The target is a transcriptional regulator of the BlaI/MecI/CopY family from Blautia.

Target sequence: MDILKGKRYDVMNVLWEEGKPLSAFEINEIAPELKMPTVRRCLELLLKEKLIEVAGTSMNGKVYARNYRPLLSRETYLKNNAERRKITPVEMMHALLETEGITEADLNELQTLLDHKRAELRSR

Starting binder sequence: SPPLSLRGKIELFLEVMEREFGPAFVRAIRARARSEGITLEEAMIEEFDEEDVEALERMLRRLRGE

The predicted pose of the binder on its target:
């Protein structure tokens, strides 16, 4: 799931730059590096998150296909992602360690690593 | 089940980090561990900047109960 984060952004870029509703086939045609299984999965996830919507259908060869358009501007999308990343790596570590339990030995080991890093920073 | 070792906890943290922030930070940590022949926890601390170090110190103080 997380491996598609950059690919979802790439799909959004195609939609924003073309300025009209596109089918999965058209997205792949414009950006061939985005393979069809990836495009379909990204569109499914983007629909679920309400970041795109179905904007109609078109004929693609012998089959009708959904066309998609973005619900958010590039600017708003990037702002929303920045706001979702309010937690720092250390704050996330803290939450995880509280859930998993931390021993006195763990604390001593982390303190030793911290002391070495602080000494390194001071000697610069 | 028994508590994870610190190494096990760091491995879990790195998996969560990769999921939440993408792979770049975790890849840098693992590459440093390999190239320098040090532990993952040592490599992780080496990738921390000064703000991360200060945050870690505050975290340790809180976990010890001040």

All structures and outcomes here were computed, and none has been checked by experiment.

The first candidate, E20A, was predicted to be about equivalent to the starting binder, which remained the template. In binder helix 1, E20 had rested against target M92. The alanine variant could not be placed reliably, so its contacts offered no explanation.

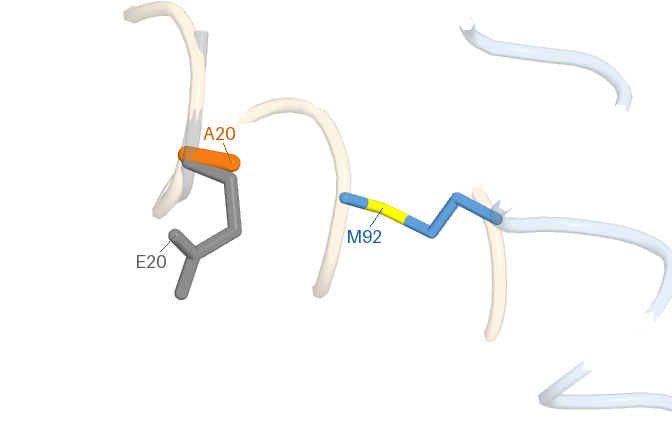
E20A overlaid on the earlier pose near target M92, with the old side chain gray, the new one orange and target residues blue. Throughout, dashed lines are the polar contacts of just the one model drawn; the text goes by what most predictions agree on, which may be fewer bonds.

With A55S, modelled binding rose sharply, and this candidate became the template. In helix 4, alanine had touched target V90, whereas serine hydrogen-bonded to target D10 and H94. The binder also shifted, with its I10 meeting target L96 and its F21 reaching target K79. A small hydroxyl probably suited this spot because it could engage polar neighbors while adding little bulk.

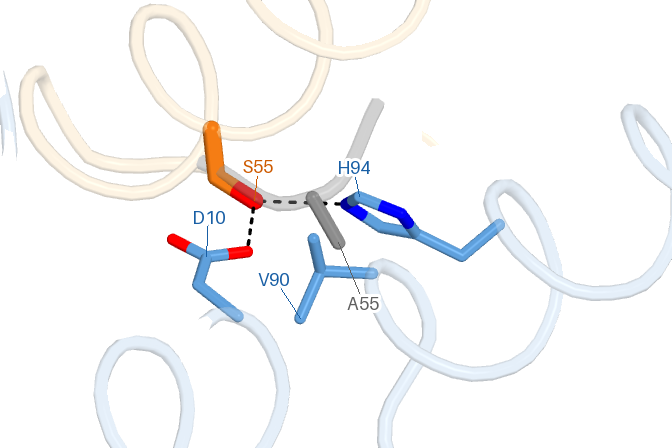
A55S by target D10, V90 and H94, with the old binder overlaid on the new pose.

Engineered into the template, D52P greatly loosened predicted binding. Proline still touched target V90, but the binder moved, losing contacts with target D106 and A95. Proline lacks a backbone amide hydrogen and restricts backbone geometry, which may have disturbed the beginning of helix 4.

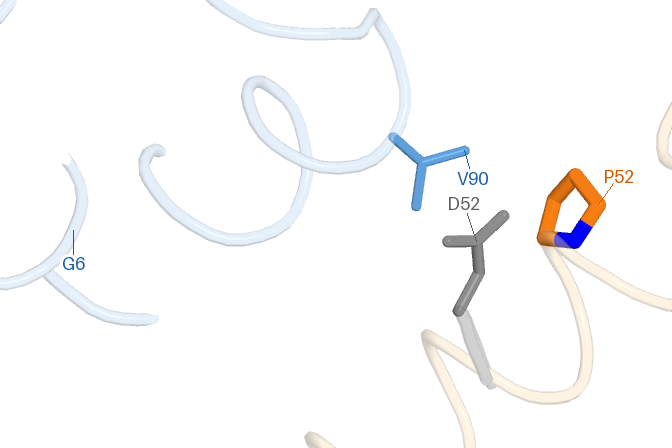
D52P with target G6 and V90.

The F25I+E57W+M59R candidate's computed affinity decreased steeply, and no dependable pose emerged. Binder F25 had leaned on target A82 and I87, E57 had formed a salt bridge with target R118 and a hydrogen bond with Q111, and M59 had lain against target E17, H94, L97 and E98. No single edit could be blamed.

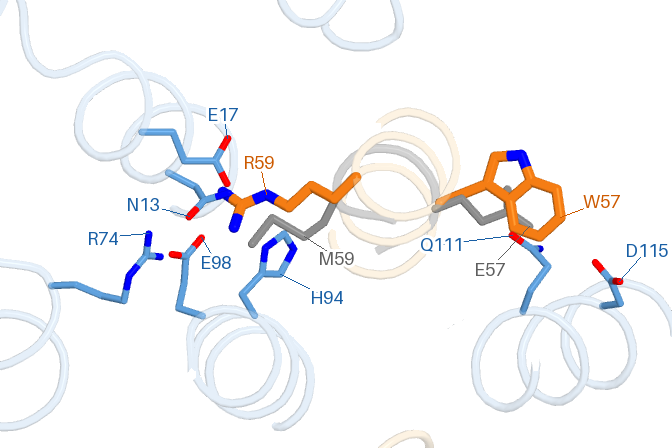
M59R and E57W overlaid on the earlier pose, near target E17, H94, E98 and Q111.

In the computational screen, I29T was predicted to weaken binding greatly. Isoleucine in helix 2 had nestled against target M92, while threonine made no lasting contact and the binder slid. The smaller, more polar side chain was probably a poor partner for a hydrophobic methionine.

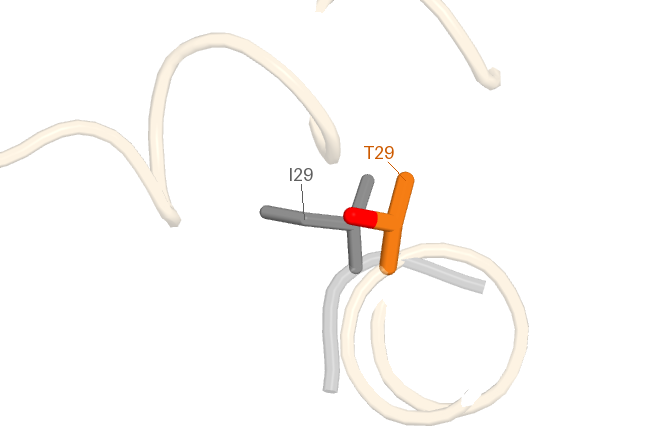
I29T, with the old binder overlaid on the new pose.

Against the template, F13A came out about level in the prediction and was not kept. The ring in helix 1 had covered target M92, A95, L96 and T99, while alanine only grazed M92 and L96. New contacts, from binder M17 to target I87 and from binder F25 to target T88 and P89, may have compensated.

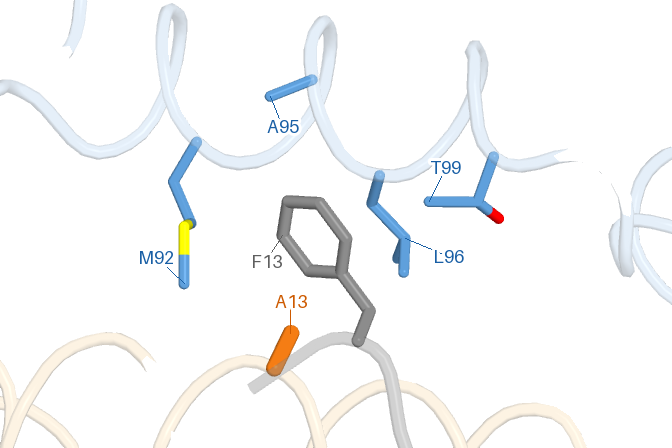
F13A with target M92, A95, L96 and T99.

When R58E was tried, modelled binding dropped. Arginine in helix 4 had formed a salt bridge with target E33, but glutamate found no stable partner. The binder shifted, and its S55 lost the hydrogen bond to target D10. A negative charge was probably unwelcome beside these acidic residues.

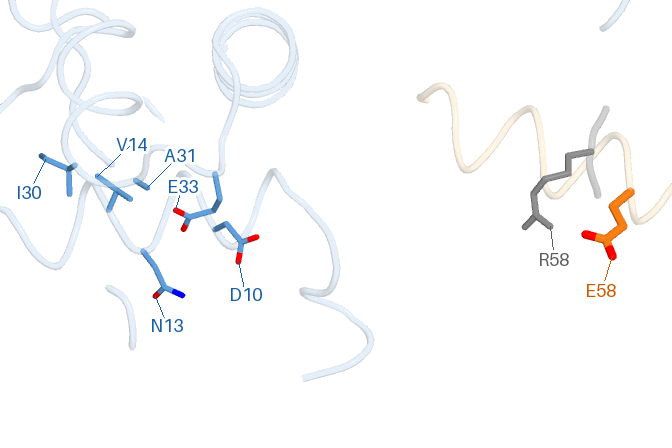
R58E with target D10, N13 and E33 among its neighbors.

Introducing M44E severely loosened predicted binding. Methionine in helix 3 had sat against target M92 and M93, and the variant had no trustworthy pose. Burying a carboxylate against hydrophobic side chains costs it its surrounding water, a likely reason for the loss.

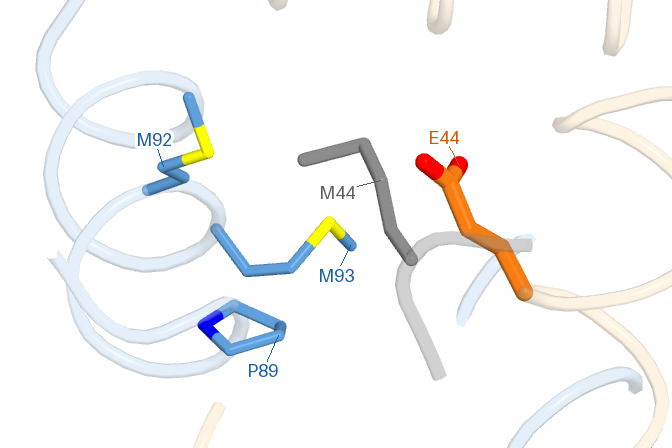
M44E overlaid on the earlier pose, by target P89, M92 and M93.

The L63I candidate's predicted affinity was maintained, and the template stayed unchanged. Near the end of helix 4, both isomers touched target L97 and L107, suggesting that hydrophobic bulk mattered more here than exact branching.

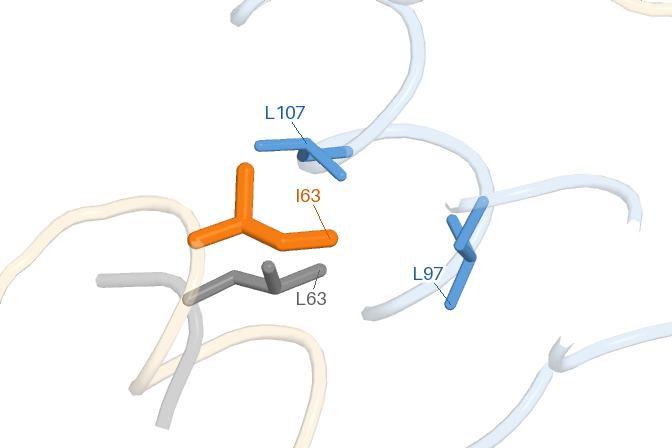
L63I with target L97 and L107.

D52E was predicted to weaken binding markedly. Glutamate kept the charge and the contact with target V90, yet the binder moved, and its I10, F13 and F21 lost target L96, A95 and K79, respectively. Taken with D52P, this suggested a need for aspartate's particular geometry, although the V90 contact did not reveal why.

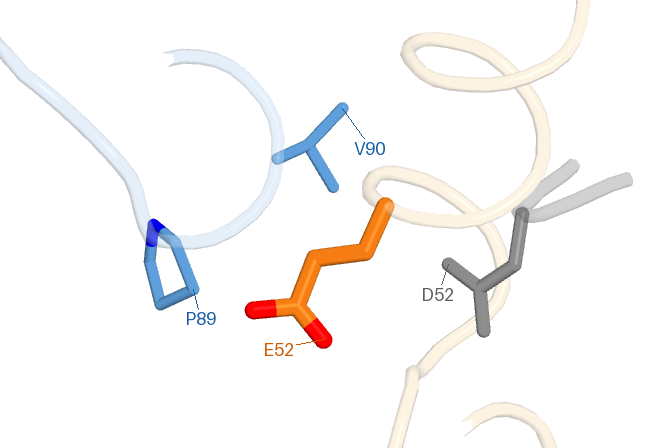
D52E by target P89 and V90, with the old binder overlaid on the new pose.

Compared with the template, F48L+V53L+R58V was computed to be roughly equivalent and was set aside. Leucine at loop position 48 kept target P89 and V90 but lost L114, while leucine at 53 added target R118 to L114 and K117. Valine at 58 gave up the salt bridge to target E33. Gains and losses may have cancelled, and in this combination an uncharged residue at 58 was tolerated.

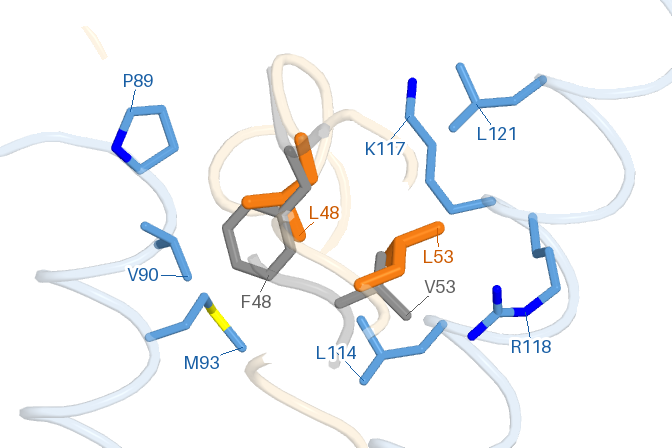
F48L and V53L with target P89, V90, L114, K117 and R118 among their neighbors.

With F13V, modelled binding fell. Valine retained target M92 and L96 but lost A95 and T99, and binder S55 no longer bonded to target D10. Because the still smaller alanine had been tolerated, lost bulk alone could not explain this. Valine's branching close to the backbone may have suited helix 1 poorly.

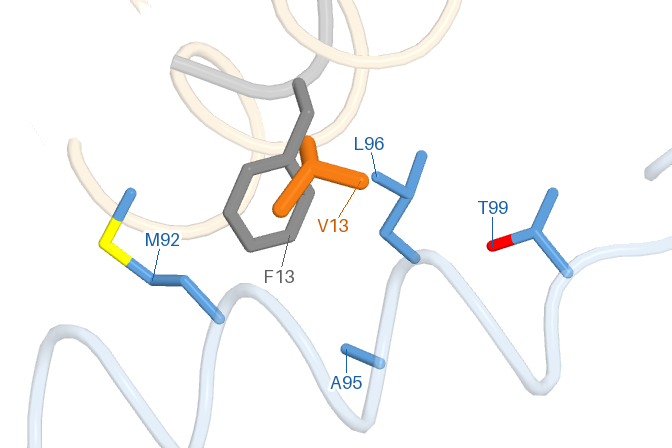
F13V with target M92, A95, L96 and T99.

Built into the template, E51K tightened predicted binding and was carried forward. Glutamate, early in helix 4, had only brushed target I3 and K7. Lysine formed a salt bridge with target D10 and touched E33. Binder S55 lost its bond to D10, but a positive charge facing this acidic patch apparently outweighed that loss.

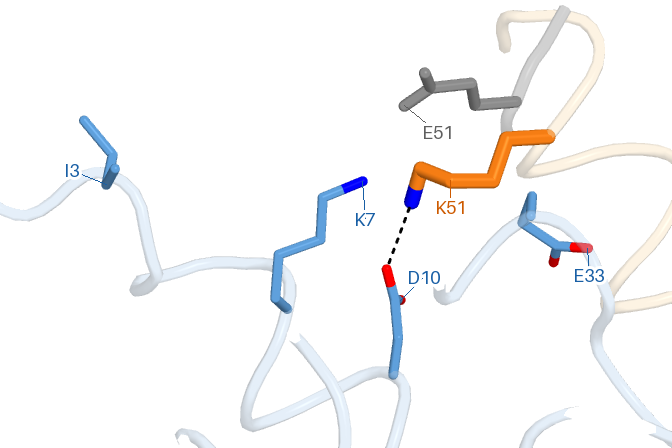
E51K with target I3, K7, D10 and E33.

The F13M+F25E+E47D candidate's computed affinity increased, making it the new template. Methionine at 13 kept target M92 and L96 while releasing A95 and T99. Position 25 traded target A82 and I87 for K86, a plausible neighbor for glutamate, though no salt bridge appeared. Loop position 47 went from skimming target P89 to skimming K117. These contacts did not clearly explain the gain, and no edit could be credited alone.

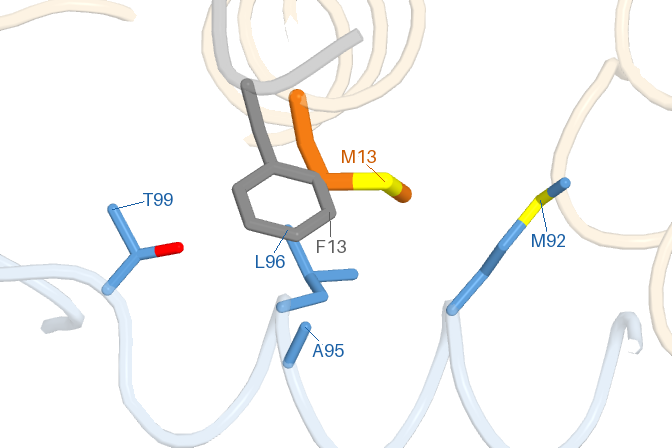
F13M with target M92, A95, L96 and T99.

In the screen, D47N was predicted to leave binding essentially unchanged, so aspartate stayed. Both side chains made only glancing contact with target K117, suggesting that charge mattered little at this loop position.

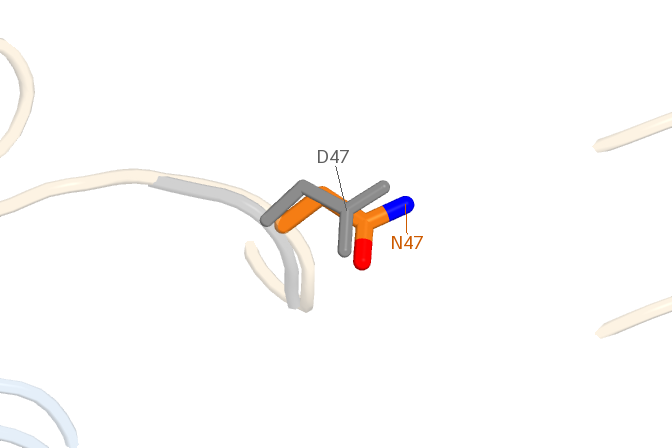
D47N in the binder's loop.

Relative to the template, E15D+E36R+M59A was predicted to be about even and was not adopted. Binder positions 15 and 36 had no persistent target contact before or after. Alanine at 59 lost target E98 and only grazed E17, H94 and L97. A new salt bridge from binder E20 to target K79 may have offset this.

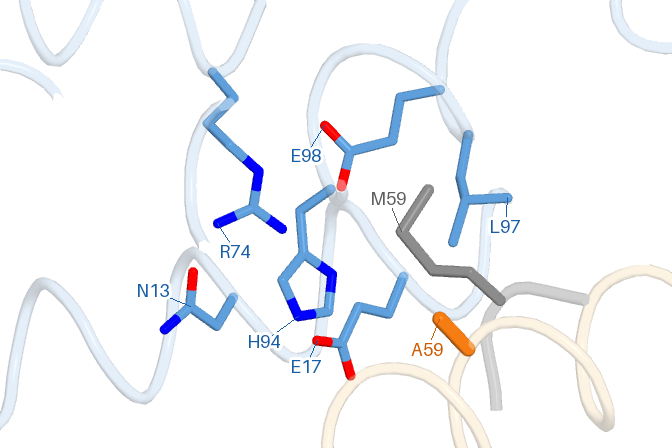
M59A with target E17, H94, L97 and E98 among its neighbors.

When D52P was tried on the current template, modelled binding again dropped steeply. Aspartate had touched target V90, and this time the variant had no credible pose. The intervening edits had evidently not made helix 4 more accommodating of proline.

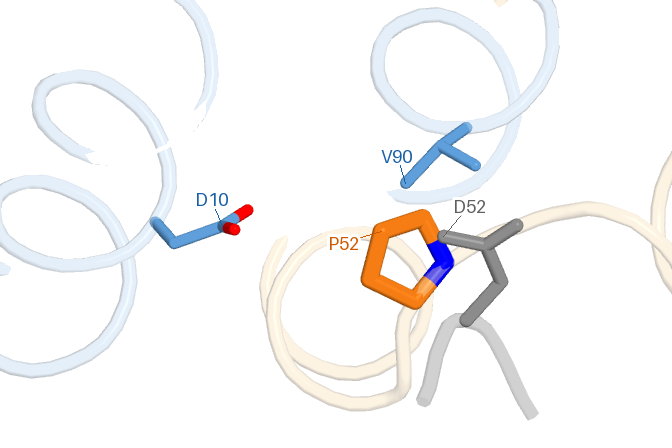
D52P overlaid on the earlier pose, by target D10 and V90.

Introducing P3R+E15D+M59A roughly preserved predicted binding, and the template was retained. Binder positions 3 and 15 stayed without lasting target contacts. Alanine at 59 again reduced methionine's contacts to light touches on target E17, H94 and L97, while binder M17 gained target E75. Methionine at 59 thus appeared dispensable in both combinations.

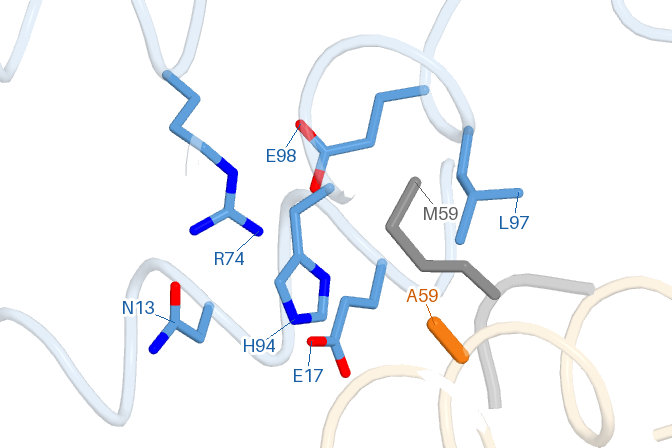
M59A with target N13, E17, R74, H94, L97 and E98.

The best design overall carried F13M+F25E+E47D+E51K+A55S. It had a confidently modelled interface and was predicted to bind far better than the starting binder.

Final binder sequence: SPPLSLRGKIELMLEVMEREFGPAEVRAIRARARSEGITLEEAMIEDFDEKDVESLERMLRRLRGE

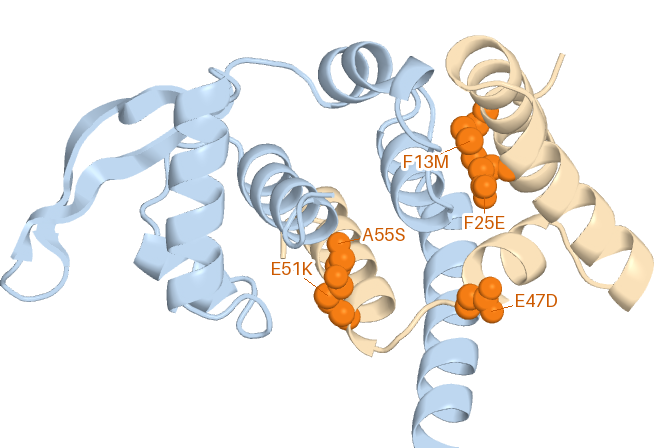
The final complex, with the target pale blue, the binder pale orange and side chains that differ from the start as orange spheres.

For this target, the predictions favored hydrophobic side chains at binder positions 29 and 44, against target M92 and M93, and leucine or isoleucine at 63, against target L97 and L107. Binder F48, V53, L56 and L60 extended this hydrophobic face toward target V90, L110 and L114. The polar side called for serine at 55, which ended up hydrogen-bonded to target N13 and H94, and lysine at 51, paired with target D10. Binder R58 bridged to target E17 and E33, while binder E54 and E57 paired with target R118, though those glutamates were never edited alone.

The predictions also favored keeping aspartate at binder position 52, and left some latitude at 13, 47 and 59. They argued against proline or glutamate at 52, valine at 13, threonine at 29, and negative charge at 44 or 58.